User: The target is a DUF721 domain-containing protein from Thermotogales.

Target sequence: MLTLKNAIKELSRTNSFFQKVYFLSILSEKSQEIFGQIIAKHIKFIEYKEGTLSIECDDCIWASEIRKMSRQIKKRIYNIVQIKVDKIIVSC

Starting antibody Fv, numbered sequentially along each chain: VH: QVQLQQPGAELVKPGASVKMSCKASGYTFTDYTMTWVKQRPGQGLEWIGDIISDDGNTNYNEKFKSKATLTVDTSSSTAYMQLRSLTSEDSAVYYCARIDFNLDNPLSLSMYWGQGTSVTVSS VL: DIVLTQSPVSLAVSLGQRATISCRASESLDAGGLSRLYWYQQKPGQAPKLLIYRASNLQSGIPARFSGSGSRTDFTLTIHPVEADDVATYYCQQDIPSSSTFGGGTKLEIK

The two are predicted to dock like this:
Amino acid sequence: MLTLKNAIKELSRTNSFFQKVYFLSILSEKSQEIFGQIIAKHIKFIEYKEGTLSIECDDCIWASEIRKMSRQIKKRIYNIVQIKVDKIIVSC
Amino acid sequence: QVQLQQPGAELVKPGASVKMSCKASGYTFTDYTMTWVKQRPGQGLEWIGDIISDDGNTNYNEKFKSKATLTVDTSSSTAYMQLRSLTSEDSAVYYCARIDFNLDNPLSLSMYWGQGTSVTVSS
Amino acid sequence: DIVLTQSPVSLAVSLGQRATISCRASESLDAGGLSRLYWYQQKPGQAPKLLIYRASNLQSGIPARFSGSGSRTDFTLTIHPVEADDVATYYCQQDIPSSSTFGGGTKLEIK
Repeated sequence: MLTLKNAIKELSRTNSFFQKVYFLSILSEKSQEIFGQIIAKHIKFIEYKEGTLSIECDDCIWASEIRKMSRQIKKRIYNIVQIKVDKIIVSC
Repeated sequence: QVQLQQPGAELVKPGASVKMSCKASGYTFTDYTMTWVKQRPGQGLEWIGDIISDDGNTNYNEKFKSKATLTVDTSSSTAYMQLRSLTSEDSAVYYCARIDFNLDNPLSLSMYWGQGTSVTVSS
Repeated sequence: DIVLTQSPVSLAVSLGQRATISCRASESLDAGGLSRLYWYQQKPGQAPKLLIYRASNLQSGIPARFSGSGSRTDFTLTIHPVEADDVATYYCQQDIPSSSTFGGGTKLEIK
């Protein structure tokens, strides 16, 4: 049986809109594993395009901390969900 | 085991420059940020600046922007600080320290410190 | 810049007693319910050692006789019971993004 998630996964291989939908869904599902329990409460995933991940944060102090940890976050994302992120943009 | 190796002492003349090293071992150099701290004899600590070892991006205390230059050499896992136009006010111990950020315990600030380089500016 | 004022400048405490060191900030160090205030110990000829992070959290490997408290602008380091090994200078630090400052230090001696 083909699930909606599996259909979106297959479309994501060749279509940037479905890649965005698929990657953001996976990142949200694994948010606590990637960011830890404290940071995960303060963020939302907004956009993924061509290796750039956009995150919205509810507090500019937390946004500043997340920017400092960009290399750790990229490594965790790759290790946990095998999504390559080249750049992280954090807005508050 | 994380180690930050600094030269013990530098004797320099007023008006000269000095470039001091902080050689890292026991970890992946490019994964972390190096910070530099000044301590004058019998006085407190002053933050100079930090440098991201991966890309060389720096953040300076405004007080030190015209005095200090931070660089890294990733091939040798070494951070450098150059101090220019030395005066007696620059006579101090200078520490490098590795900053550890922790996603699971945010706003924690673990550091591993070098032993410090004692700079003496004498005429 | 945020100014950190430590008091006292020095204190002498008998072995087994309580030492209390104050750090006062010129503006609040709180963000999202967390304080960006840190305590360090420094012995002569040594690099500083982190004791307390986020005002009240004990760093790994530091004895439980060290504790921190406070929020916003008023913070306290407490050492109880004081041991001979605690003779040192103690610094508070704030680490608000793009600027970091230290207090002037407090010397602890044994009476």

Reply: All structures and binding outcomes here are computer predictions, not measurements.

User: Heavy Leu103 in CDR-H3 packs against target Met69, Gln72, Ile73 and Arg76. Does Leu103→Tyr gain or lose predicted affinity?

Reply: It loses a great deal, so the starting design stays. The variant has no reliable modelled pose, leaving no contacts to explain why.

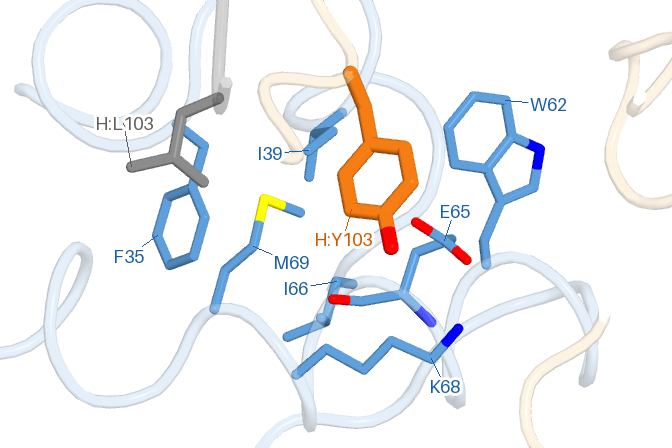
Heavy Leu103→Tyr overlaid on the earlier pose near target Phe35, Ile39 and Met69, with the old side chain gray, the new orange and the target blue. In every panel, a dashed line is a polar contact in that particular model; the description keeps to bonds found in a majority of the models.

User: Heavy Thr30 in CDR-H1 grazes target Arg71. Is Thr30→Leu tolerated?

Reply: Yes, predicted affinity even improves, making this the best design so far. Leucine packs against Arg71, probably because it reaches the arginine's hydrocarbon stem better.

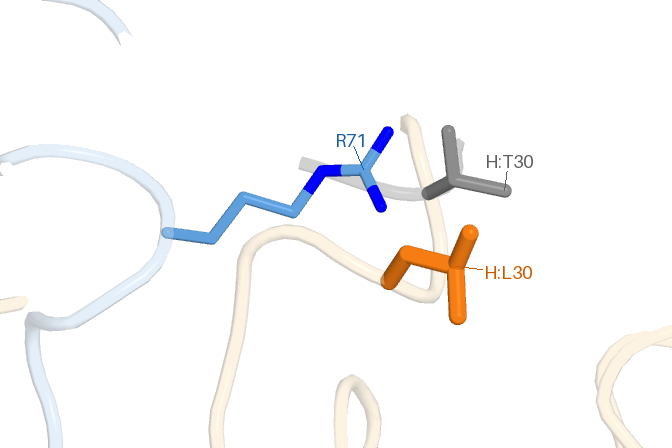
Heavy Thr30→Leu beside target Arg71.

User: Heavy Thr33 brushes target Lys68, and light Leu34 in CDR-L1 rests on target Ile38 and Trp62. What would you expect from heavy Thr33→Asp/light Leu34→Tyr?

Reply: Expect weaker binding. The aspartate forms no salt bridge, while the tyrosine hydrogen-bonds to target Glu65 but leaves Ile38. Heavy Asp50 and Ile52 lose Lys68, which may contribute, though neither mutation can be blamed alone.

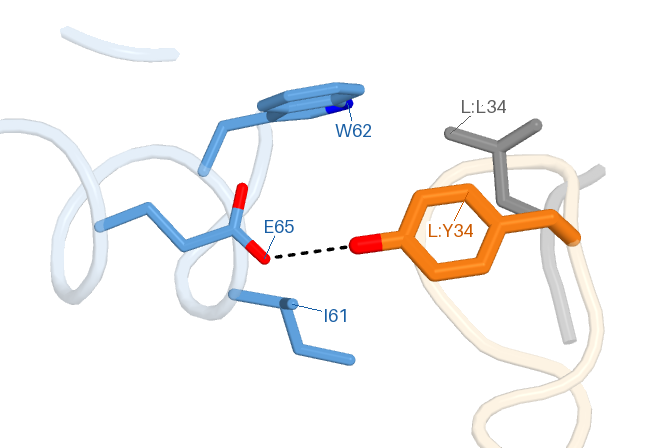
Light Leu34→Tyr near target Ile61, Trp62 and Glu65, with the old binder overlaid on the new pose.

User: Light Leu34 lies on target Ile38 and Trp62, and light Arg36 on target Ile61. Does Leu34→Pro/Arg36→Asn weaken binding?

Reply: No, it is predicted to be equivalent. Proline only skims Ile61, while asparagine packs there. The pose shifts, and new heavy-chain contacts with target Arg67 and Gln72 may offset the lost packing.

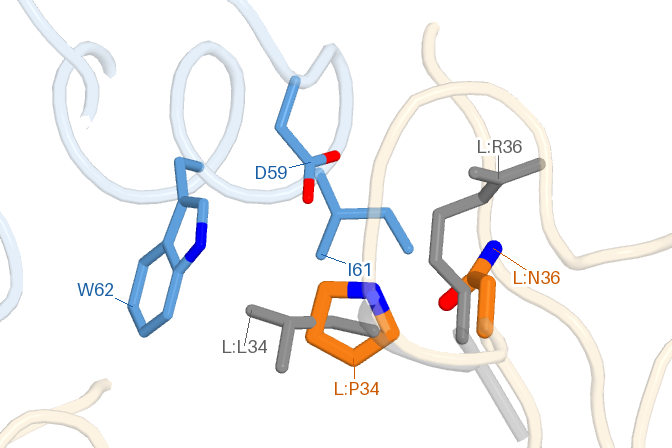
Light Leu34→Pro/Arg36→Asn near target Asp59, Ile61 and Trp62, with the old binder overlaid on the new pose.

User: Light Ile96 in CDR-L3 has no consistent target contact. Does Ile96→Met gain or lose affinity?

Reply: Neither, in the prediction. The longer methionine reaches target Ile61, but that contact apparently adds little.

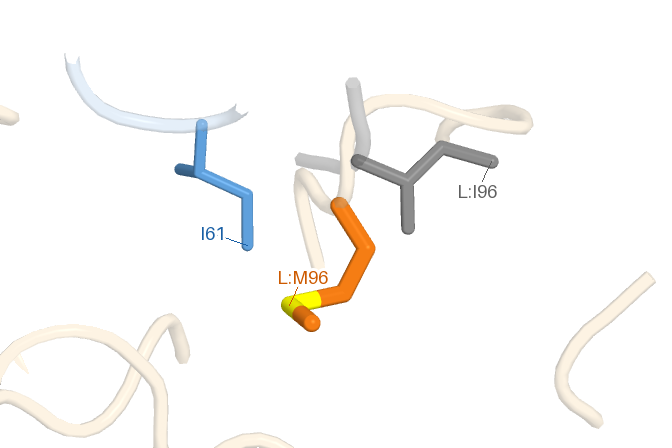
Light Ile96→Met beside target Ile61.

User: Is light Arg36→Gly tolerated, removing the side chain that sits on target Ile61?

Reply: Yes, with predicted affinity about unchanged. Glycine hardly reaches Ile61, and heavy Asp50 switches its salt bridge from target Lys68 to Arg67. The arginine seems dispensable here.

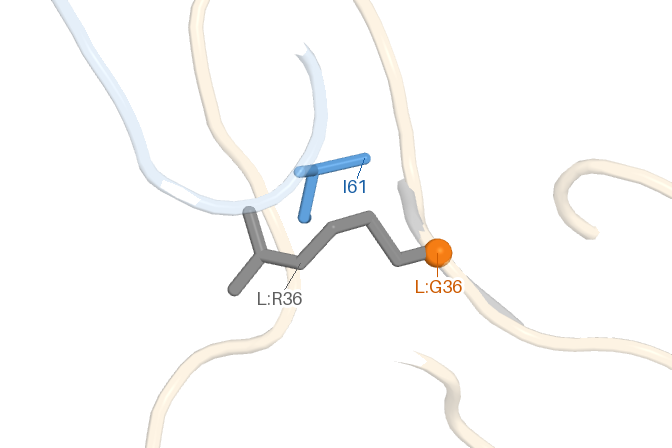
Light Arg36→Gly near target Ile61, with the old binder overlaid on the new pose.

User: Heavy Leu103 now contacts target Phe35, Met69, Ile73 and Arg76. What would you expect from Leu103→Met?

Reply: Expect roughly unchanged binding. Methionine keeps those contacts and adds target Ile39 and Gln72, so another nonpolar chain seems to serve equally in this design.

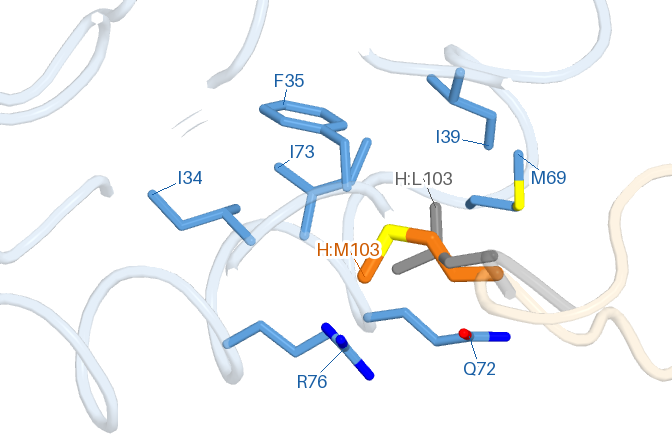
Heavy Leu103→Met among target Phe35, Ile39, Met69, Gln72, Ile73 and Arg76.

User: Does heavy Leu103→Trp, in that same patch, make a weaker binder?

Reply: No, an equivalent one in the model. Tryptophan keeps the packing, adds target Ile39 and hydrogen-bonds to Gln72, while heavy Leu107 loses target Trp62 and Glu65. Bulk alone therefore seems unlikely to explain the tyrosine result.

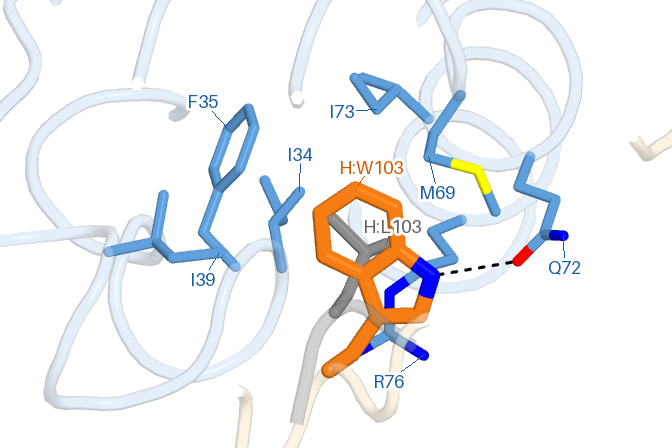
Heavy Leu103→Trp among target Phe35, Ile39, Met69, Gln72, Ile73 and Arg76.

User: Heavy Asn102 in CDR-H3 just brushes target Met69. Does Asn102→Trp gain or lose affinity?

Reply: Neither is predicted. Neighboring contacts rearrange, but the tryptophan finds no steady partner, suggesting that this position lies outside the binding surface.

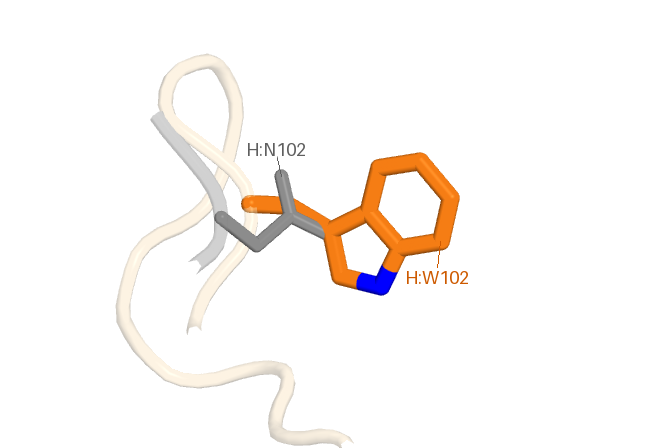
Heavy Asn102→Trp, with no target residue close enough to draw.

User: Heavy Ile52 in CDR-H2 packs against target Lys68. Is Ile52→Phe tolerated?

Reply: No, predicted affinity falls. Phenylalanine still touches Lys68, but heavy Asp50 loses its salt bridge there, and heavy Leu103 and Leu107 lose target Phe35 and Trp62, respectively. The ring may unsettle the surrounding fit.

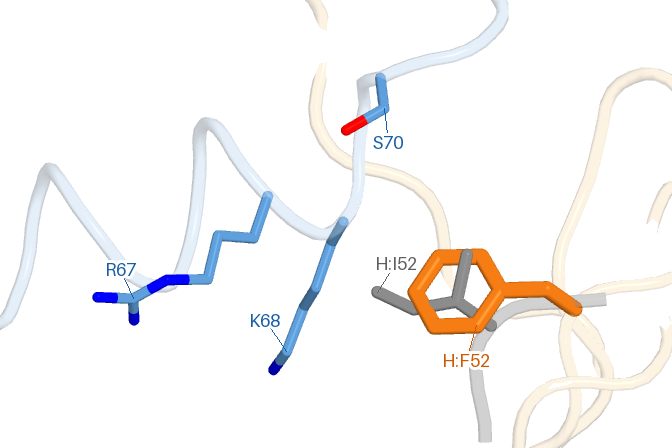
Heavy Ile52→Phe near target Arg67, Lys68 and Ser70.

User: Light Gly32 in CDR-L1 skims target His42 and Trp62, and light Ile96 has no steady partner. What would you expect from Gly32→Asp/Ile96→Leu?

Reply: Expect about the same binding. Aspartate hydrogen-bonds to His42 and Trp62 and touches target Ile38, while leucine reaches target Ile61. Why these additions bring no gain is unclear.

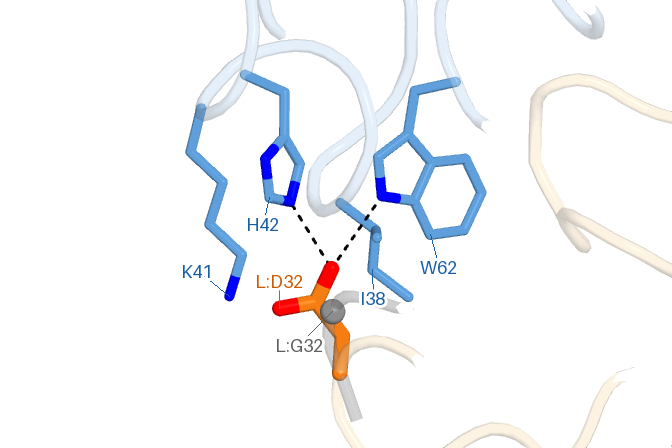
Light Gly32→Asp near target Ile38, Lys41, His42 and Trp62.

User: Heavy Phe29 in CDR-H1 makes no lasting target contact. Does Phe29→Asp weaken binding?

Reply: It is predicted to strengthen it, and joins Leu30 in the best design so far. Aspartate forms salt bridges with target Arg71 and Lys75, probably benefiting from this positively charged helix face. Heavy Asp31 also settles against target Lys68 and Met69, though it loses Lys75 and heavy Leu30 stops packing on Arg71.

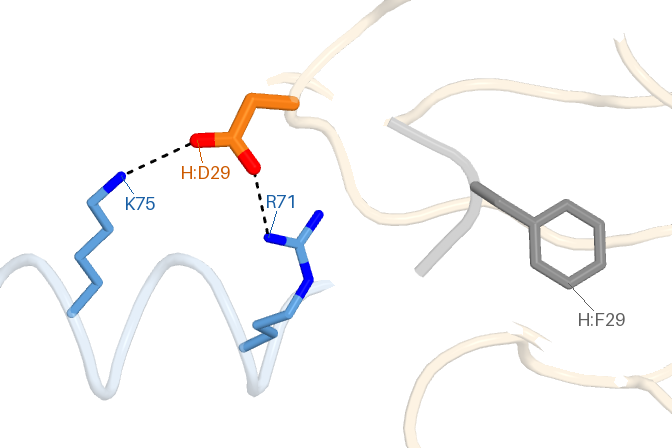
Heavy Phe29→Asp near target Arg71 and Lys75, with the old binder overlaid on the new pose.

User: In this design, heavy Leu103 contacts target Phe35, Met69, Gln72, Ile73 and Arg76. Does Leu103→Met gain or lose affinity now?

Reply: It loses heavily in the prediction. Methionine keeps the same contacts, and heavy Leu107 losing target Trp62 hardly explains so large a drop. A mutation tolerated in one design need not be tolerated in the next.

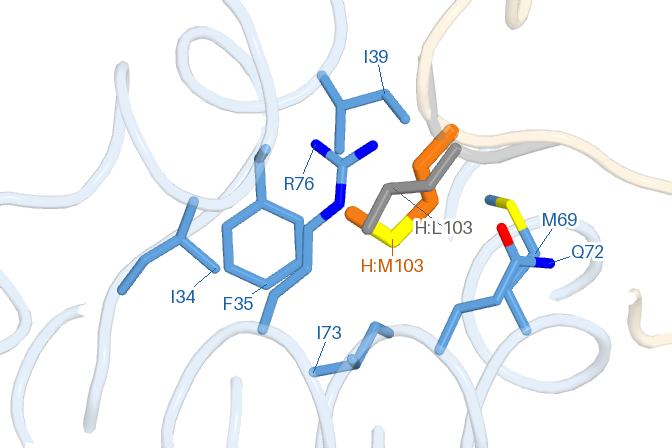
Heavy Leu103→Met among target Phe35, Met69, Gln72, Ile73 and Arg76.

User: Heavy Asp54 in CDR-H2 hydrogen-bonds to target Ser70, packs against Arg71 and forms a salt bridge with Lys74. Heavy Asn102 grazes target Met69 and Gln72. Is Asp54→Asn/Asn102→Trp tolerated?

Reply: Yes, with similar predicted affinity. Asparagine keeps Ser70 and Arg71, trading the salt bridge for hydrogen bonds to the backbone of target Arg67 and Lys68. Tryptophan stays marginal. Heavy position 54 apparently needs no charge.

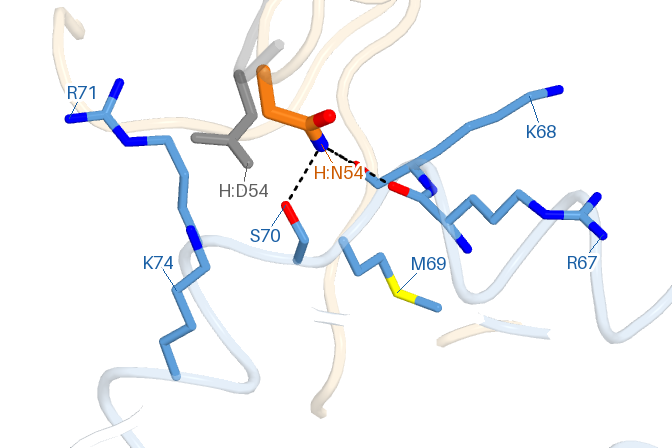
Heavy Asp54→Asn near target Arg67, Lys68, Ser70, Arg71 and Lys74.

User: Heavy Asp31 in CDR-H1 nestles against target Lys68, Met69, Arg71 and Gln72, with hydrogen bonds to the last pair and a salt bridge to Arg71. What would you expect from Asp31→Gly?

Reply: Expect much weaker binding. Glycine loses that network, and heavy Asp54 lets go of target Ser70 and Lys74. The aspartate probably anchors this part of the interface.

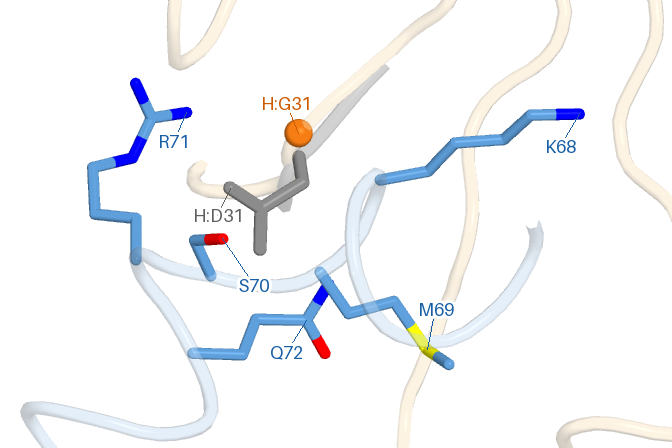
Heavy Asp31→Gly near target Lys68, Met69, Arg71 and Gln72.

User: Heavy Asn102 hardly reaches target Met69 and Gln72. Does Asn102→Asp weaken binding?

Reply: No, predicted binding is equivalent. Aspartate is just as peripheral, and its charge finds no partner.

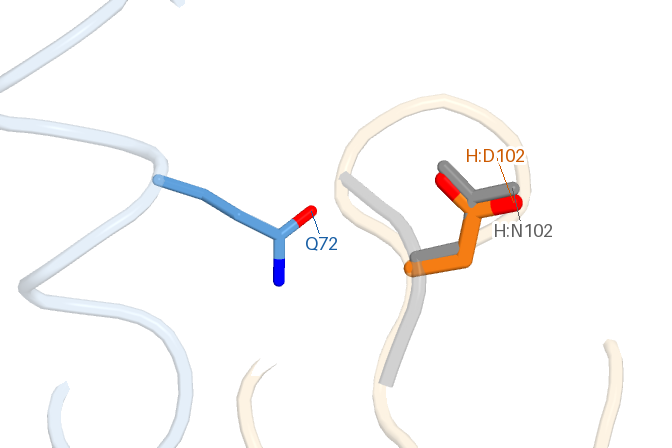
Heavy Asn102→Asp beside target Gln72.

User: Heavy Ser53 in CDR-H2 has no steady contact, while heavy Asp54 engages target Ser70, Arg71 and Lys74. Does Ser53→Glu/Asp54→Tyr gain or lose affinity?

Reply: It gains predicted affinity and becomes the best design so far. Tyrosine lies across all those residues and hydrogen-bonds to Lys74, while glutamate makes no stable contact. Broader packing is a plausible reason, but neither mutation is tested alone.

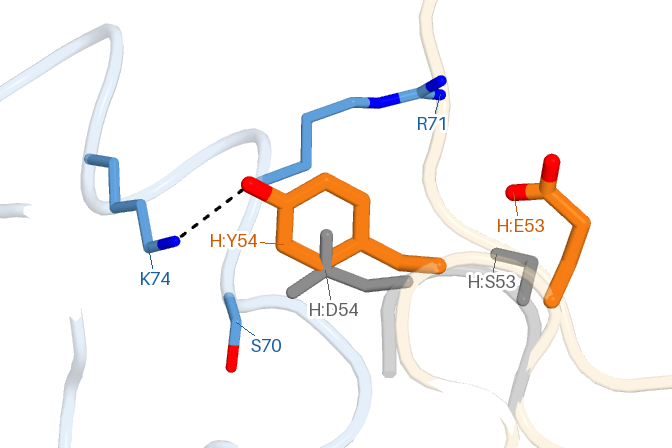
Heavy Ser53→Glu/Asp54→Tyr near target Ser70, Arg71 and Lys74.

User: Heavy Ile52 still rests on target Lys68. Is Ile52→Glu tolerated?

Reply: No, predicted affinity drops. Glutamate touches Lys68 without forming a salt bridge, and heavy Thr33 loses that lysine, although heavy Glu53 pairs with target Arg71. As with phenylalanine, isoleucine's compact, nonpolar shape may simply fit better.

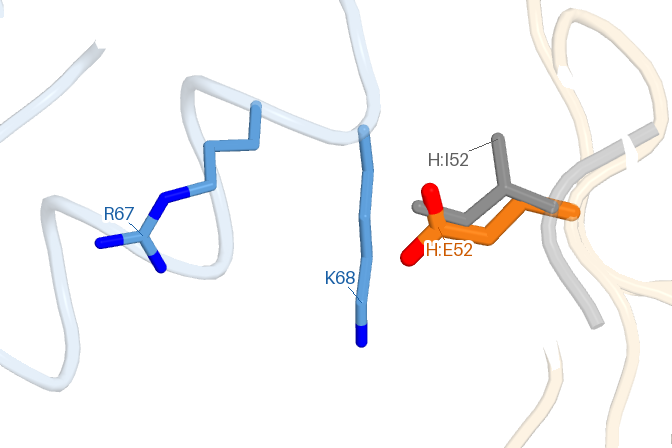
Heavy Ile52→Glu near target Arg67 and Lys68.

User: Which design is best overall?

Reply: The one carrying heavy Phe29→Asp/Thr30→Leu/Ser53→Glu/Asp54→Tyr. It has a confidently modelled interface and is predicted to bind far better than the start.

Final sequences: VH: QVQLQQPGAELVKPGASVKMSCKASGYTDLDYTMTWVKQRPGQGLEWIGDIIEYDGNTNYNEKFKSKATLTVDTSSSTAYMQLRSLTSEDSAVYYCARIDFNLDNPLSLSMYWGQGTSVTVSS VL: DIVLTQSPVSLAVSLGQRATISCRASESLDAGGLSRLYWYQQKPGQAPKLLIYRASNLQSGIPARFSGSGSRTDFTLTIHPVEADDVATYYCQQDIPSSSTFGGGTKLEIK

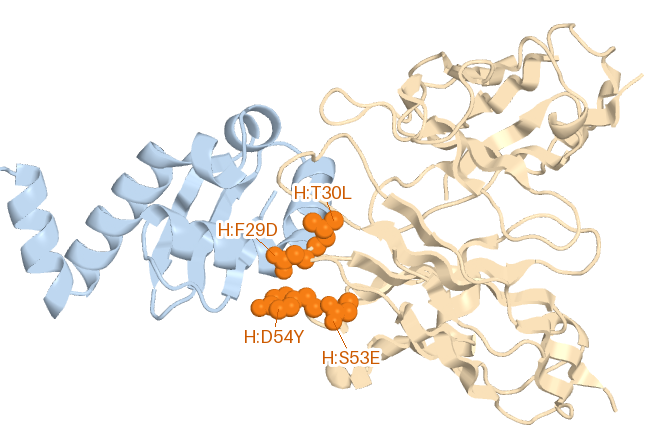
The final complex, with the target pale blue, the binder pale orange and the mutated side chains as orange spheres.

User: What does this target want from a binder?

Reply: The predictions favor heavy-chain loops that grip the target's helical stretch from Lys68 to Arg76. Acidic side chains suit heavy 29, facing target Lys75, and heavy 31, bonded to target Arg71 and Gln72. Leucine is favored at heavy 30, isoleucine at heavy 52 against target Lys68, and tyrosine at heavy 54, at least alongside Glu53.

Leucine is the safest choice at heavy 103, against target Phe35, Met69 and Ile73. Heavy Phe101, Pro106 and Leu107 supply further nonpolar packing, and heavy Asp104 pairs with target Arg76, though none of these is mutated.

The predictions argue against glycine at heavy 31, phenylalanine or glutamate at heavy 52, tyrosine or methionine at heavy 103, and heavy Asp33 combined with light Tyr34. Changes at heavy 102 and extra light-chain contacts around target Ile61 and Trp62 bring no predicted gain.